# Fitting a minibinder to a B12-binding domain

A surface built from strands, helices and loops poses a mixed chemical problem: backbone groups need hydrogen-bond partners, nonpolar side chains need cover, and charges need water or a countercharge. Such a site, on a B12-binding domain-containing protein, was the target for an 82-residue minibinder. However believable they seem, the structures and binding effects described here were all computed, and none was measured.

Target sequence: MKVVEKVREVNADIVAMSALLTTTMVHQKDVIEALEDIGIRSTVKVMVGGAPVTKEWVKQIGADGYSEDAIGAIKVAKQLLGQ

Starting binder: MPSFEVEREGDLIIVTRREENDEYIKAVFFRAELPGYSLEELREIARRIRSFEEMEAWIERARREGRIPPGALFVIIYYKRQ

Structure prediction before any mutation:
Amino acid sequence: MKVVEKVREVNADIVAMSALLTTTMVHQKDVIEALEDIGIRSTVKVMVGGAPVTKEWVKQIGADGYSEDAIGAIKVAKQLLGQ
Amino acid sequence: MPSFEVEREGDLIIVTRREENDEYIKAVFFRAELPGYSLEELREIARRIRSFEEMEAWIERARREGRIPPGALFVIIYYKRQ
Repeated sequence: MKVVEKVREVNADIVAMSALLTTTMVHQKDVIEALEDIGIRSTVKVMVGGAPVTKEWVKQIGADGYSEDAIGAIKVAKQLLGQ
Repeated sequence: MPSFEVEREGDLIIVTRREENDEYIKAVFFRAELPGYSLEELREIARRIRSFEEMEAWIERARREGRIPPGALFVIIYYKRQ
């Protein structure tokens, strides 16, 4: 998956993903699984958001946190990193 | 000074903003989920956006106007270069 290759290339600290429909929520899981497959899942904080996203979904896919939208997620995630 | 770069890697359009403190934000758009924009339109928009706050405002406005569909997935990658 090309997006996780970019995450590895830049040694990303935070990955935030937004989904507005339940059909695109599964792509959030795909990204997390790809991060695990290439061995970098533990080095990033993964935030997920969007109207259909629930706290149960966050736990189910193993994300680190939730925000109502992806842009706001960057601000929240920076707080989690102590920034 | 903050700067913007726009690049395409396959189905991805990547807008990279470098902040003055060596922080980087990449906004990764799946082109199939931005059907209302050409690559050239996205480049022109990126050239006019002078700050991260302006990029946030543009994205929010585009969502409200229906230019970014409700089911769009985009990925934001944040990192700090050491």

Each candidate was made from the best design so far, the baseline, and compared with it. The starting binder could not be placed reliably on the target. Residues below belong to the binder unless assigned to the target.

## The binder's strands

The first candidate, p.Lys26Ile/p.Tyr78Ile, underperformed in silico and was dropped. It put isoleucine in place of a charged residue in the third strand and an aromatic one in the fourth. Neither version had a dependable pose, so contacts could not explain the result.

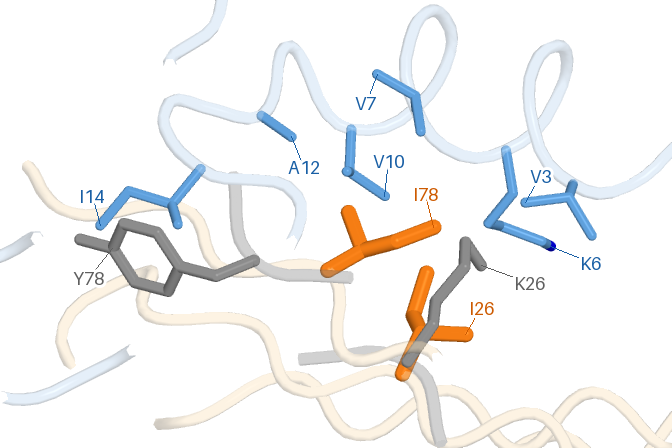
Changes p.Lys26Ile/p.Tyr78Ile near target Lys6, Val10 and Ile14, with the old binder overlaid on the new pose, old side chains gray, new ones orange and target residues blue. Here and below, any dashes link polar atoms that lie close in one sampled model; the text follows the consensus of the predictions, so the two can differ.

With p.Leu12Met/p.Phe30Glu, predicted affinity rose, and this became the baseline. A credible pose emerged, with Met12 in the second strand against target Lys2, and Glu30 in the third hydrogen-bonded to the backbone of target Lys2 and Val3. A carboxylate can accept bonds from the exposed amides at a helix's start, which phenylalanine cannot.

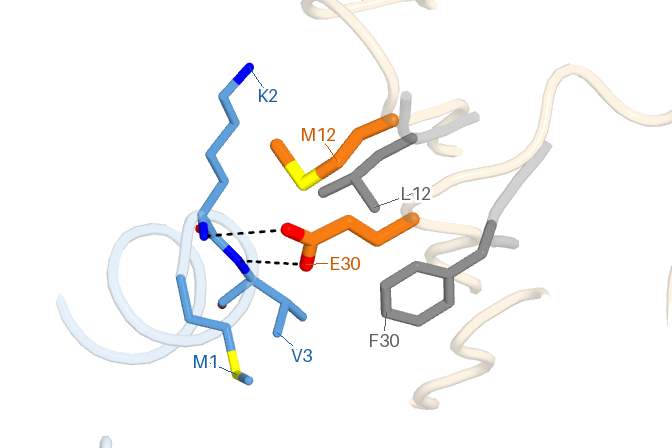
Changes p.Leu12Met/p.Phe30Glu beside target Met1, Lys2 and Val3.

The reversal p.Met12Leu made the modelled interaction much weaker, so methionine stayed. The pose that had placed Met12 against target Lys2 became uncertain. In this background, Glu30 was evidently not enough without methionine.

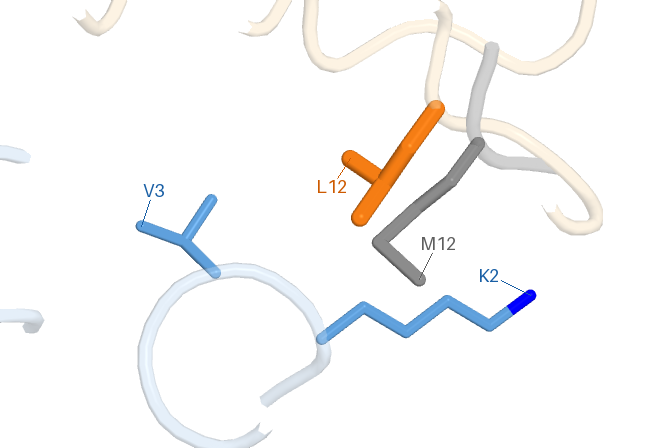
Change p.Met12Leu beside target Lys2 and Val3.

In the third strand, p.Glu23Leu was predicted to impair binding and was discarded. Glu23 had formed a salt bridge with target Lys78, whereas the leucine variant found no reliable placement. A nonpolar side chain probably suited this charged neighborhood poorly.

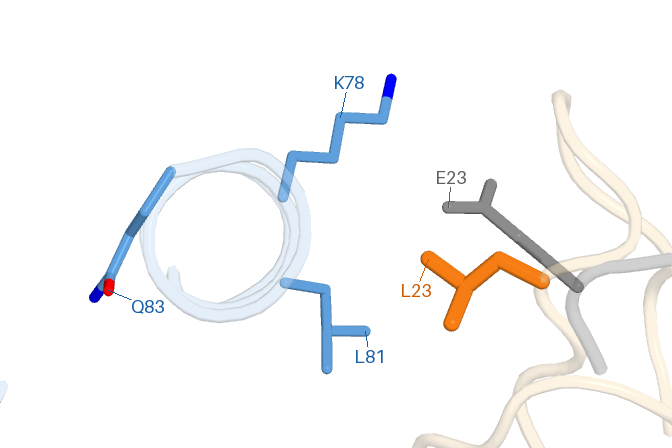
Change p.Glu23Leu with target Lys78, Leu81 and Gln83.

## The second helix and the sheet

Predicted affinity held about level with p.Glu56Met, and the baseline stood. From the binder's second helix, both glutamate and methionine rested against target Ile71, suggesting that either side chain's carbon atoms could supply this contact.

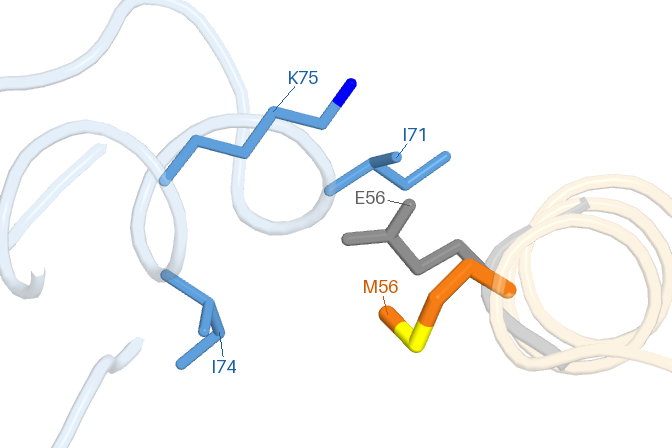
Change p.Glu56Met with target Ile71, Ile74 and Lys75.

The pair p.Tyr78Trp/p.Tyr79Glu sharply decreased predicted affinity and was rejected. Tyr78 had made backbone-to-backbone hydrogen bonds with target Asp13 and Ile14 while lying against both and target Lys78. Tyr79 had covered target Val10 and Ala12. Afterward, no trustworthy pose remained. Extra bulk at 78, a charge facing nonpolar residues at 79, or both could have been responsible.

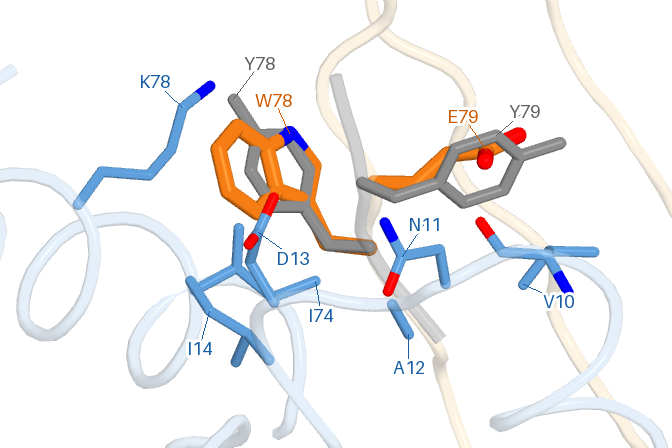
Changes p.Tyr78Trp/p.Tyr79Glu with target Val10, Ala12, Asp13, Ile14 and Lys78.

The candidate carrying p.Ala27Phe outperformed the baseline in silico and replaced it. Neither residue at this third-strand position touched the target consistently, but the pose shifted and Ile76 settled against target Ala16. The larger side chain may have acted indirectly, by adjusting how the binder sat.

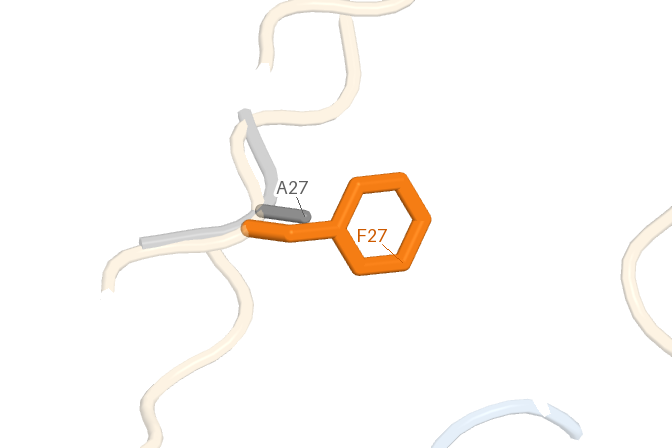
Change p.Ala27Phe, with no target residue near enough to draw.

Next door, p.Lys26Asp left the modelled interaction about as strong and was not kept. Lys26 had lain against target Lys6, which aspartate only grazed. That target lysine exchanged its salt bridge with Glu9 for one with Glu7 and also met Ile14, perhaps compensating.

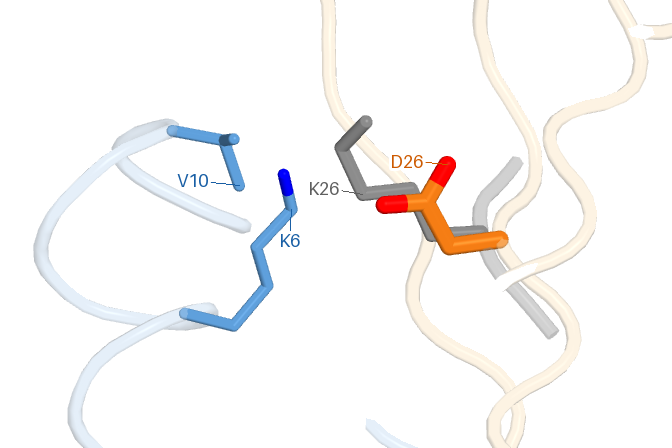
Change p.Lys26Asp beside target Lys6 and Val10.

Predicted binding was essentially unchanged by p.Glu30Asp/p.Ile76Met, so the baseline remained. The shorter Asp30 still bonded to the backbone of target Val3 but no longer to that of target Lys2. Met76 preserved the fourth strand's backbone bond to target Ala16 and its packing with target Ala16 and Ile74, adding target Ala70. Small losses and gains may have cancelled.

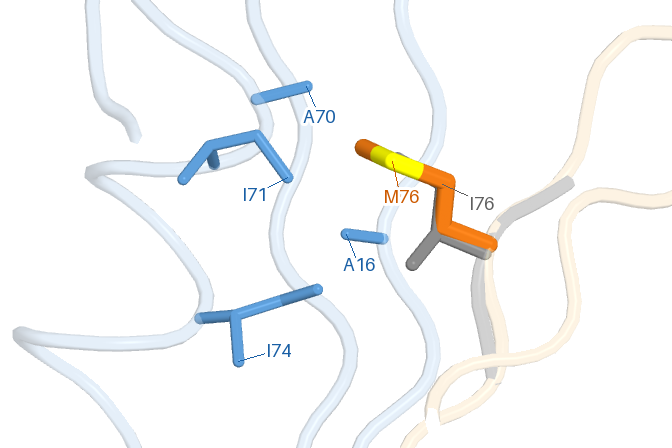
Change p.Ile76Met among target Ala16, Ala70, Ile71 and Ile74.

The combination p.Glu23Gln/p.Arg31Lys roughly matched the baseline in silico and was set aside. Gln23 merely brushed target Lys78, giving up the salt bridge, while loop residue 31 lost its faint contact with target His27. Elsewhere, Glu30's bonds to the target backbone disappeared and Glu56 bonded to the backbone of target Ala51. Taken with the leucine result, this hinted that polarity at 23 mattered more than charge.

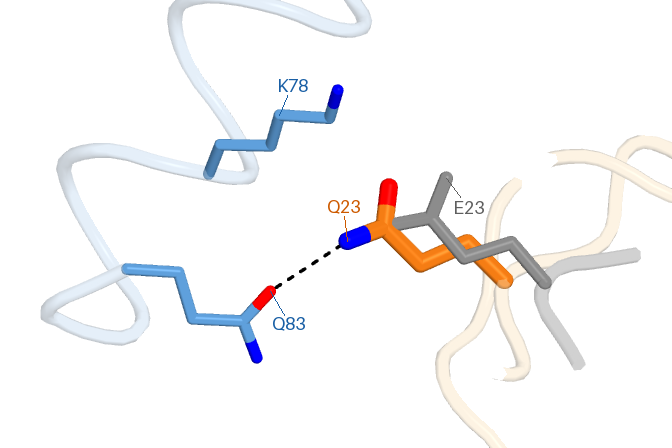
Change p.Glu23Gln with target Lys78 and Gln83.

Predicted affinity fell with p.Met12Arg/p.Glu23His, and neither change was retained. Arg12 kept contact with target Lys2 but lost target Val3, and His23 traded the salt bridge for glancing contacts with target Asp13 and Gln83. The pose shifted, also separating Val28 from target Val3 and Ile76 from target Ala16. Arginine beside a lysine may have been unfavorable, but its effect was not isolated.

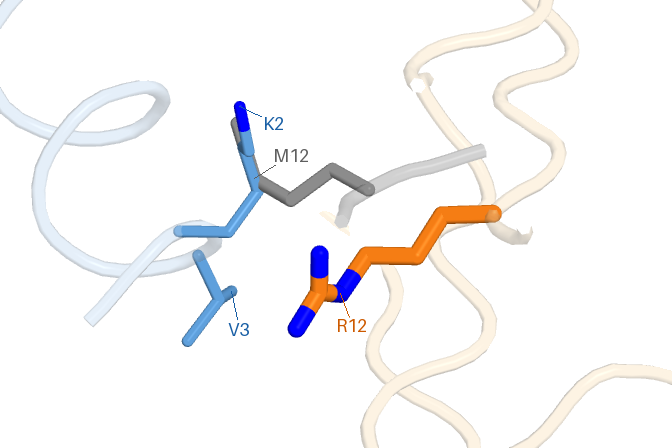
Change p.Met12Arg beside target Lys2 and Val3.

With p.Met12Leu/p.Phe52Pro, the modelled interaction became far stronger, and both changes entered the baseline. Leu12 still touched target Lys2, and Pro52, in the second helix, met target Ile71 as phenylalanine had. The binder repositioned, gaining salt bridges from Asp11 to target Lys2 and from Glu53 to target Lys75, while Glu30 lost its bonds to the target backbone. Since leucine alone had earlier done badly, proline seemed the likelier contributor, perhaps by stiffening the helix's start, although the background had also changed.

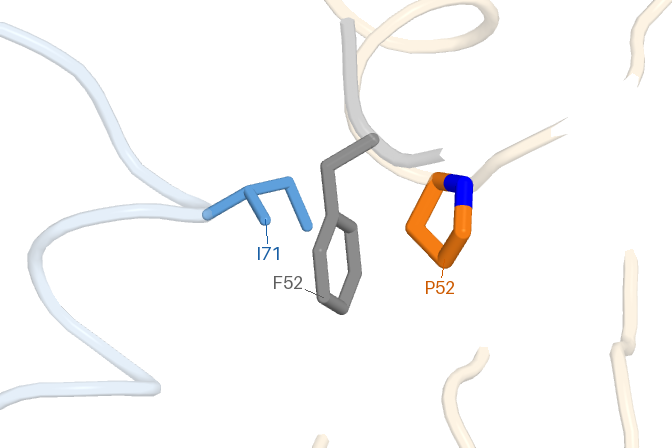
Change p.Phe52Pro beside target Ile71.

## The fourth strand and its preceding loop

In the loop, p.Phe74Pro was predicted to improve binding and was carried forward. Phenylalanine had scarcely reached target Met17, and proline only skimmed target Ala16 and Met17. Nearby, Ile76 regained its packing with target Ala16 and left target Ile71 and Ile74. Proline restricts backbone rotation, so it may have helped align the following strand.

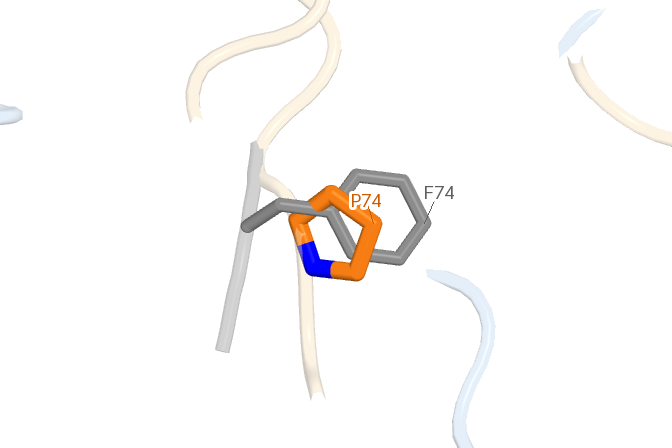
Change p.Phe74Pro, with no target residue within drawing range.

The conservative p.Ile76Leu lowered predicted affinity, and isoleucine stayed. Leucine kept the backbone bond to target Ala16 and even extended its packing to target Ile71 and Ile74. However, Glu56, Arg63 and Arg64 lost contacts with target Asp69, Ser18 and Leu20, respectively. The local gain apparently came at the second helix's expense.

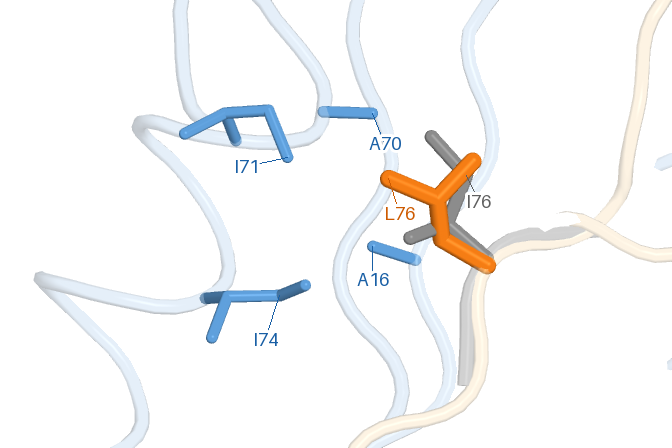
Change p.Ile76Leu among target Ala16, Ala70, Ile71 and Ile74.

Back in the loop, p.Leu73Tyr weakened the modelled interaction and was dropped. Leucine had nestled among target Met17, Ala19, His27 and Gln28, whereas tyrosine lay against target Ser18 and Ala70. Phe27, which by now reached target Ile71, lost that contact. The long, rigid side chain probably did not fit leucine's niche.

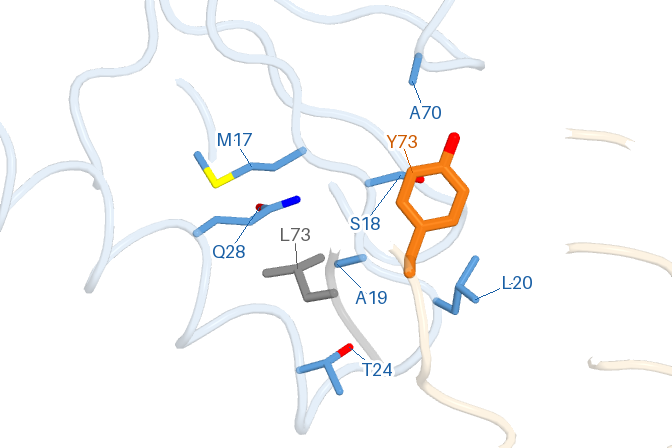
Change p.Leu73Tyr with target Met17, Ser18, Ala19, Gln28 and Ala70.

## Helix and strand contacts across the site

The p.Pro52Leu candidate underperformed in silico, leaving proline in place. Leucine still touched target Ile71, but Phe27 no longer did, and the salt bridge from Glu53 to target Lys75 broke. Phenylalanine, proline and leucine had all reached the same target residue, suggesting that proline's value lay in its compactness or backbone geometry.

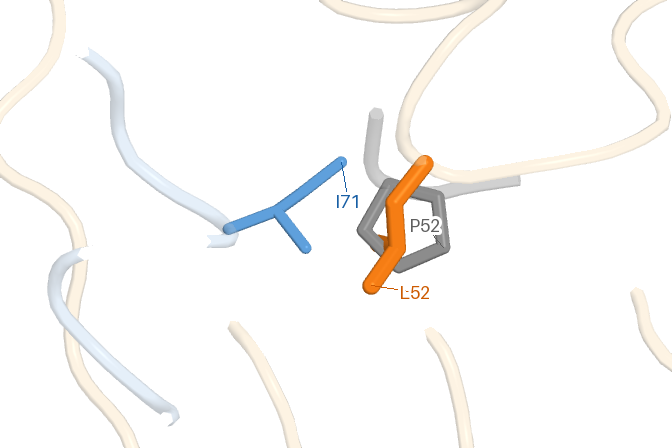
Change p.Pro52Leu beside target Ile71.

Predicted affinity decreased with p.Ile76Val, which was not adopted. Valine retained the backbone bond to target Ala16 but stopped packing against it, touching target Ala70 and Ile74. Arg63, Arg64 and Pro70 lost contacts with target Ser18, Leu20 and Leu21, respectively. As with leucine, a small difference in shape seemed to spread across the interface.

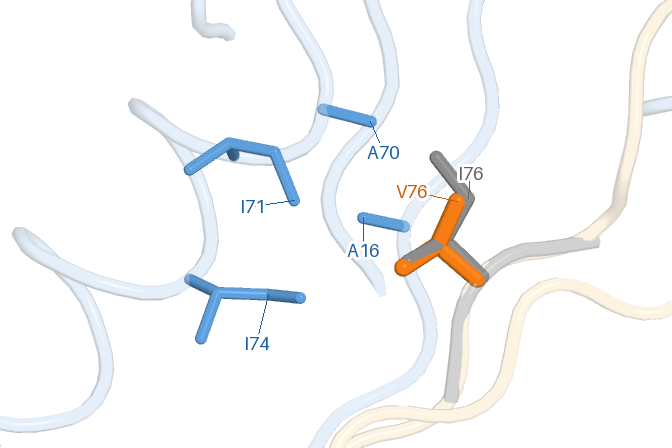
Change p.Ile76Val among target Ala16, Ala70, Ile71 and Ile74.

In the second strand, p.Ile14Ser made little difference to predicted binding, and the baseline was retained. The small, polar serine gave up isoleucine's contact with target Lys6, and Lys80 lost its backbone hydrogen bond to target Asp13, while Ile76 gained target Ile74. Packing from position 14 appeared dispensable.

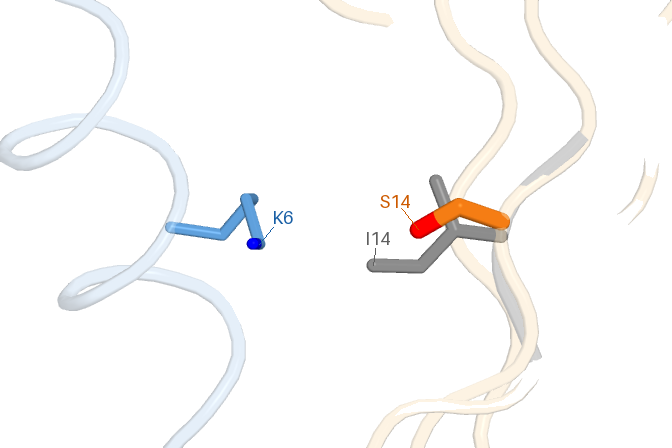
Change p.Ile14Ser beside target Lys6.

In the second helix, p.Arg63Tyr was predicted to impair binding and was rejected. Arginine had bonded to the backbone of target Ser18 while leaning on target Leu20. Tyrosine covered target Leu20 and Leu21 without that bond, and Leu73 lost target Met17 and His27. The added nonpolar contact apparently could not replace arginine's long, flexible hydrogen-bond donor.

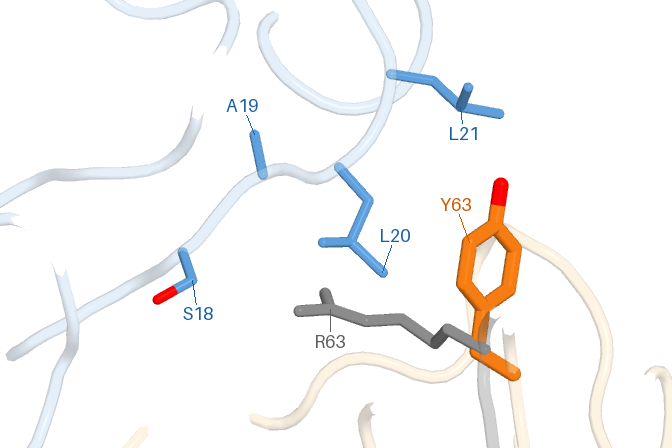
Change p.Arg63Tyr with target Ser18, Ala19, Leu20 and Leu21.

## The whole interface

The best design overall was the baseline established by p.Phe74Pro. It far outperformed the start in silico, had a confidently predicted interface, and carried p.Ala27Phe/p.Phe30Glu/p.Phe52Pro/p.Phe74Pro, with position 12 back at leucine.

Final binder: MPSFEVEREGDLIIVTRREENDEYIKFVFERAELPGYSLEELREIARRIRSPEEMEAWIERARREGRIPPGALPVIIYYKRQ

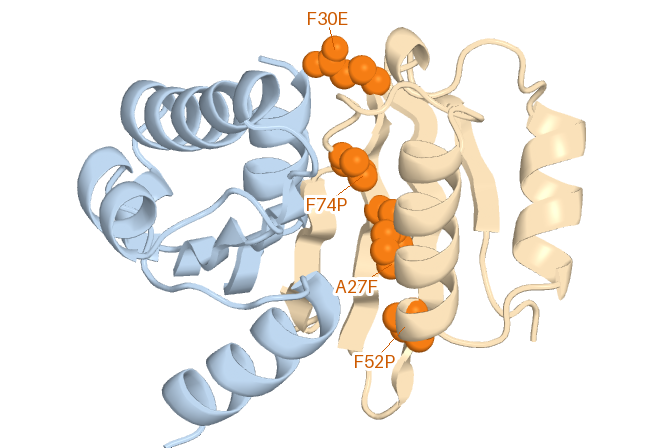
The final complex, with the target pale blue, the binder pale orange and side chains differing from the start as orange spheres.

For this target, the predictions favored a binder strand bonded to the target's backbone, through Ile76 to target Ala16 and Tyr78 to target Asp13 and Ile14. Nonpolar and aromatic side chains at 75, 77 and 79 covered target Val3, Val7, Val10 and Ala12. Around this strand, the preferred residues were leucine at 73, phenylalanine at 27, proline at 52 and 74, and arginine at 63 to reach the target backbone. Acidic residues at 9, 11, 23 and 53 met the target's lysines, although glutamine seemed tolerable at 23.

The predictions argued against leucine at 23 or 52, tyrosine at 63 or 73, leucine or valine at 76, and tryptophan at 78 combined with glutamate at 79. Above all, they favored side chains that let strand, loop and helix meet the target together over those that added packing in one place alone.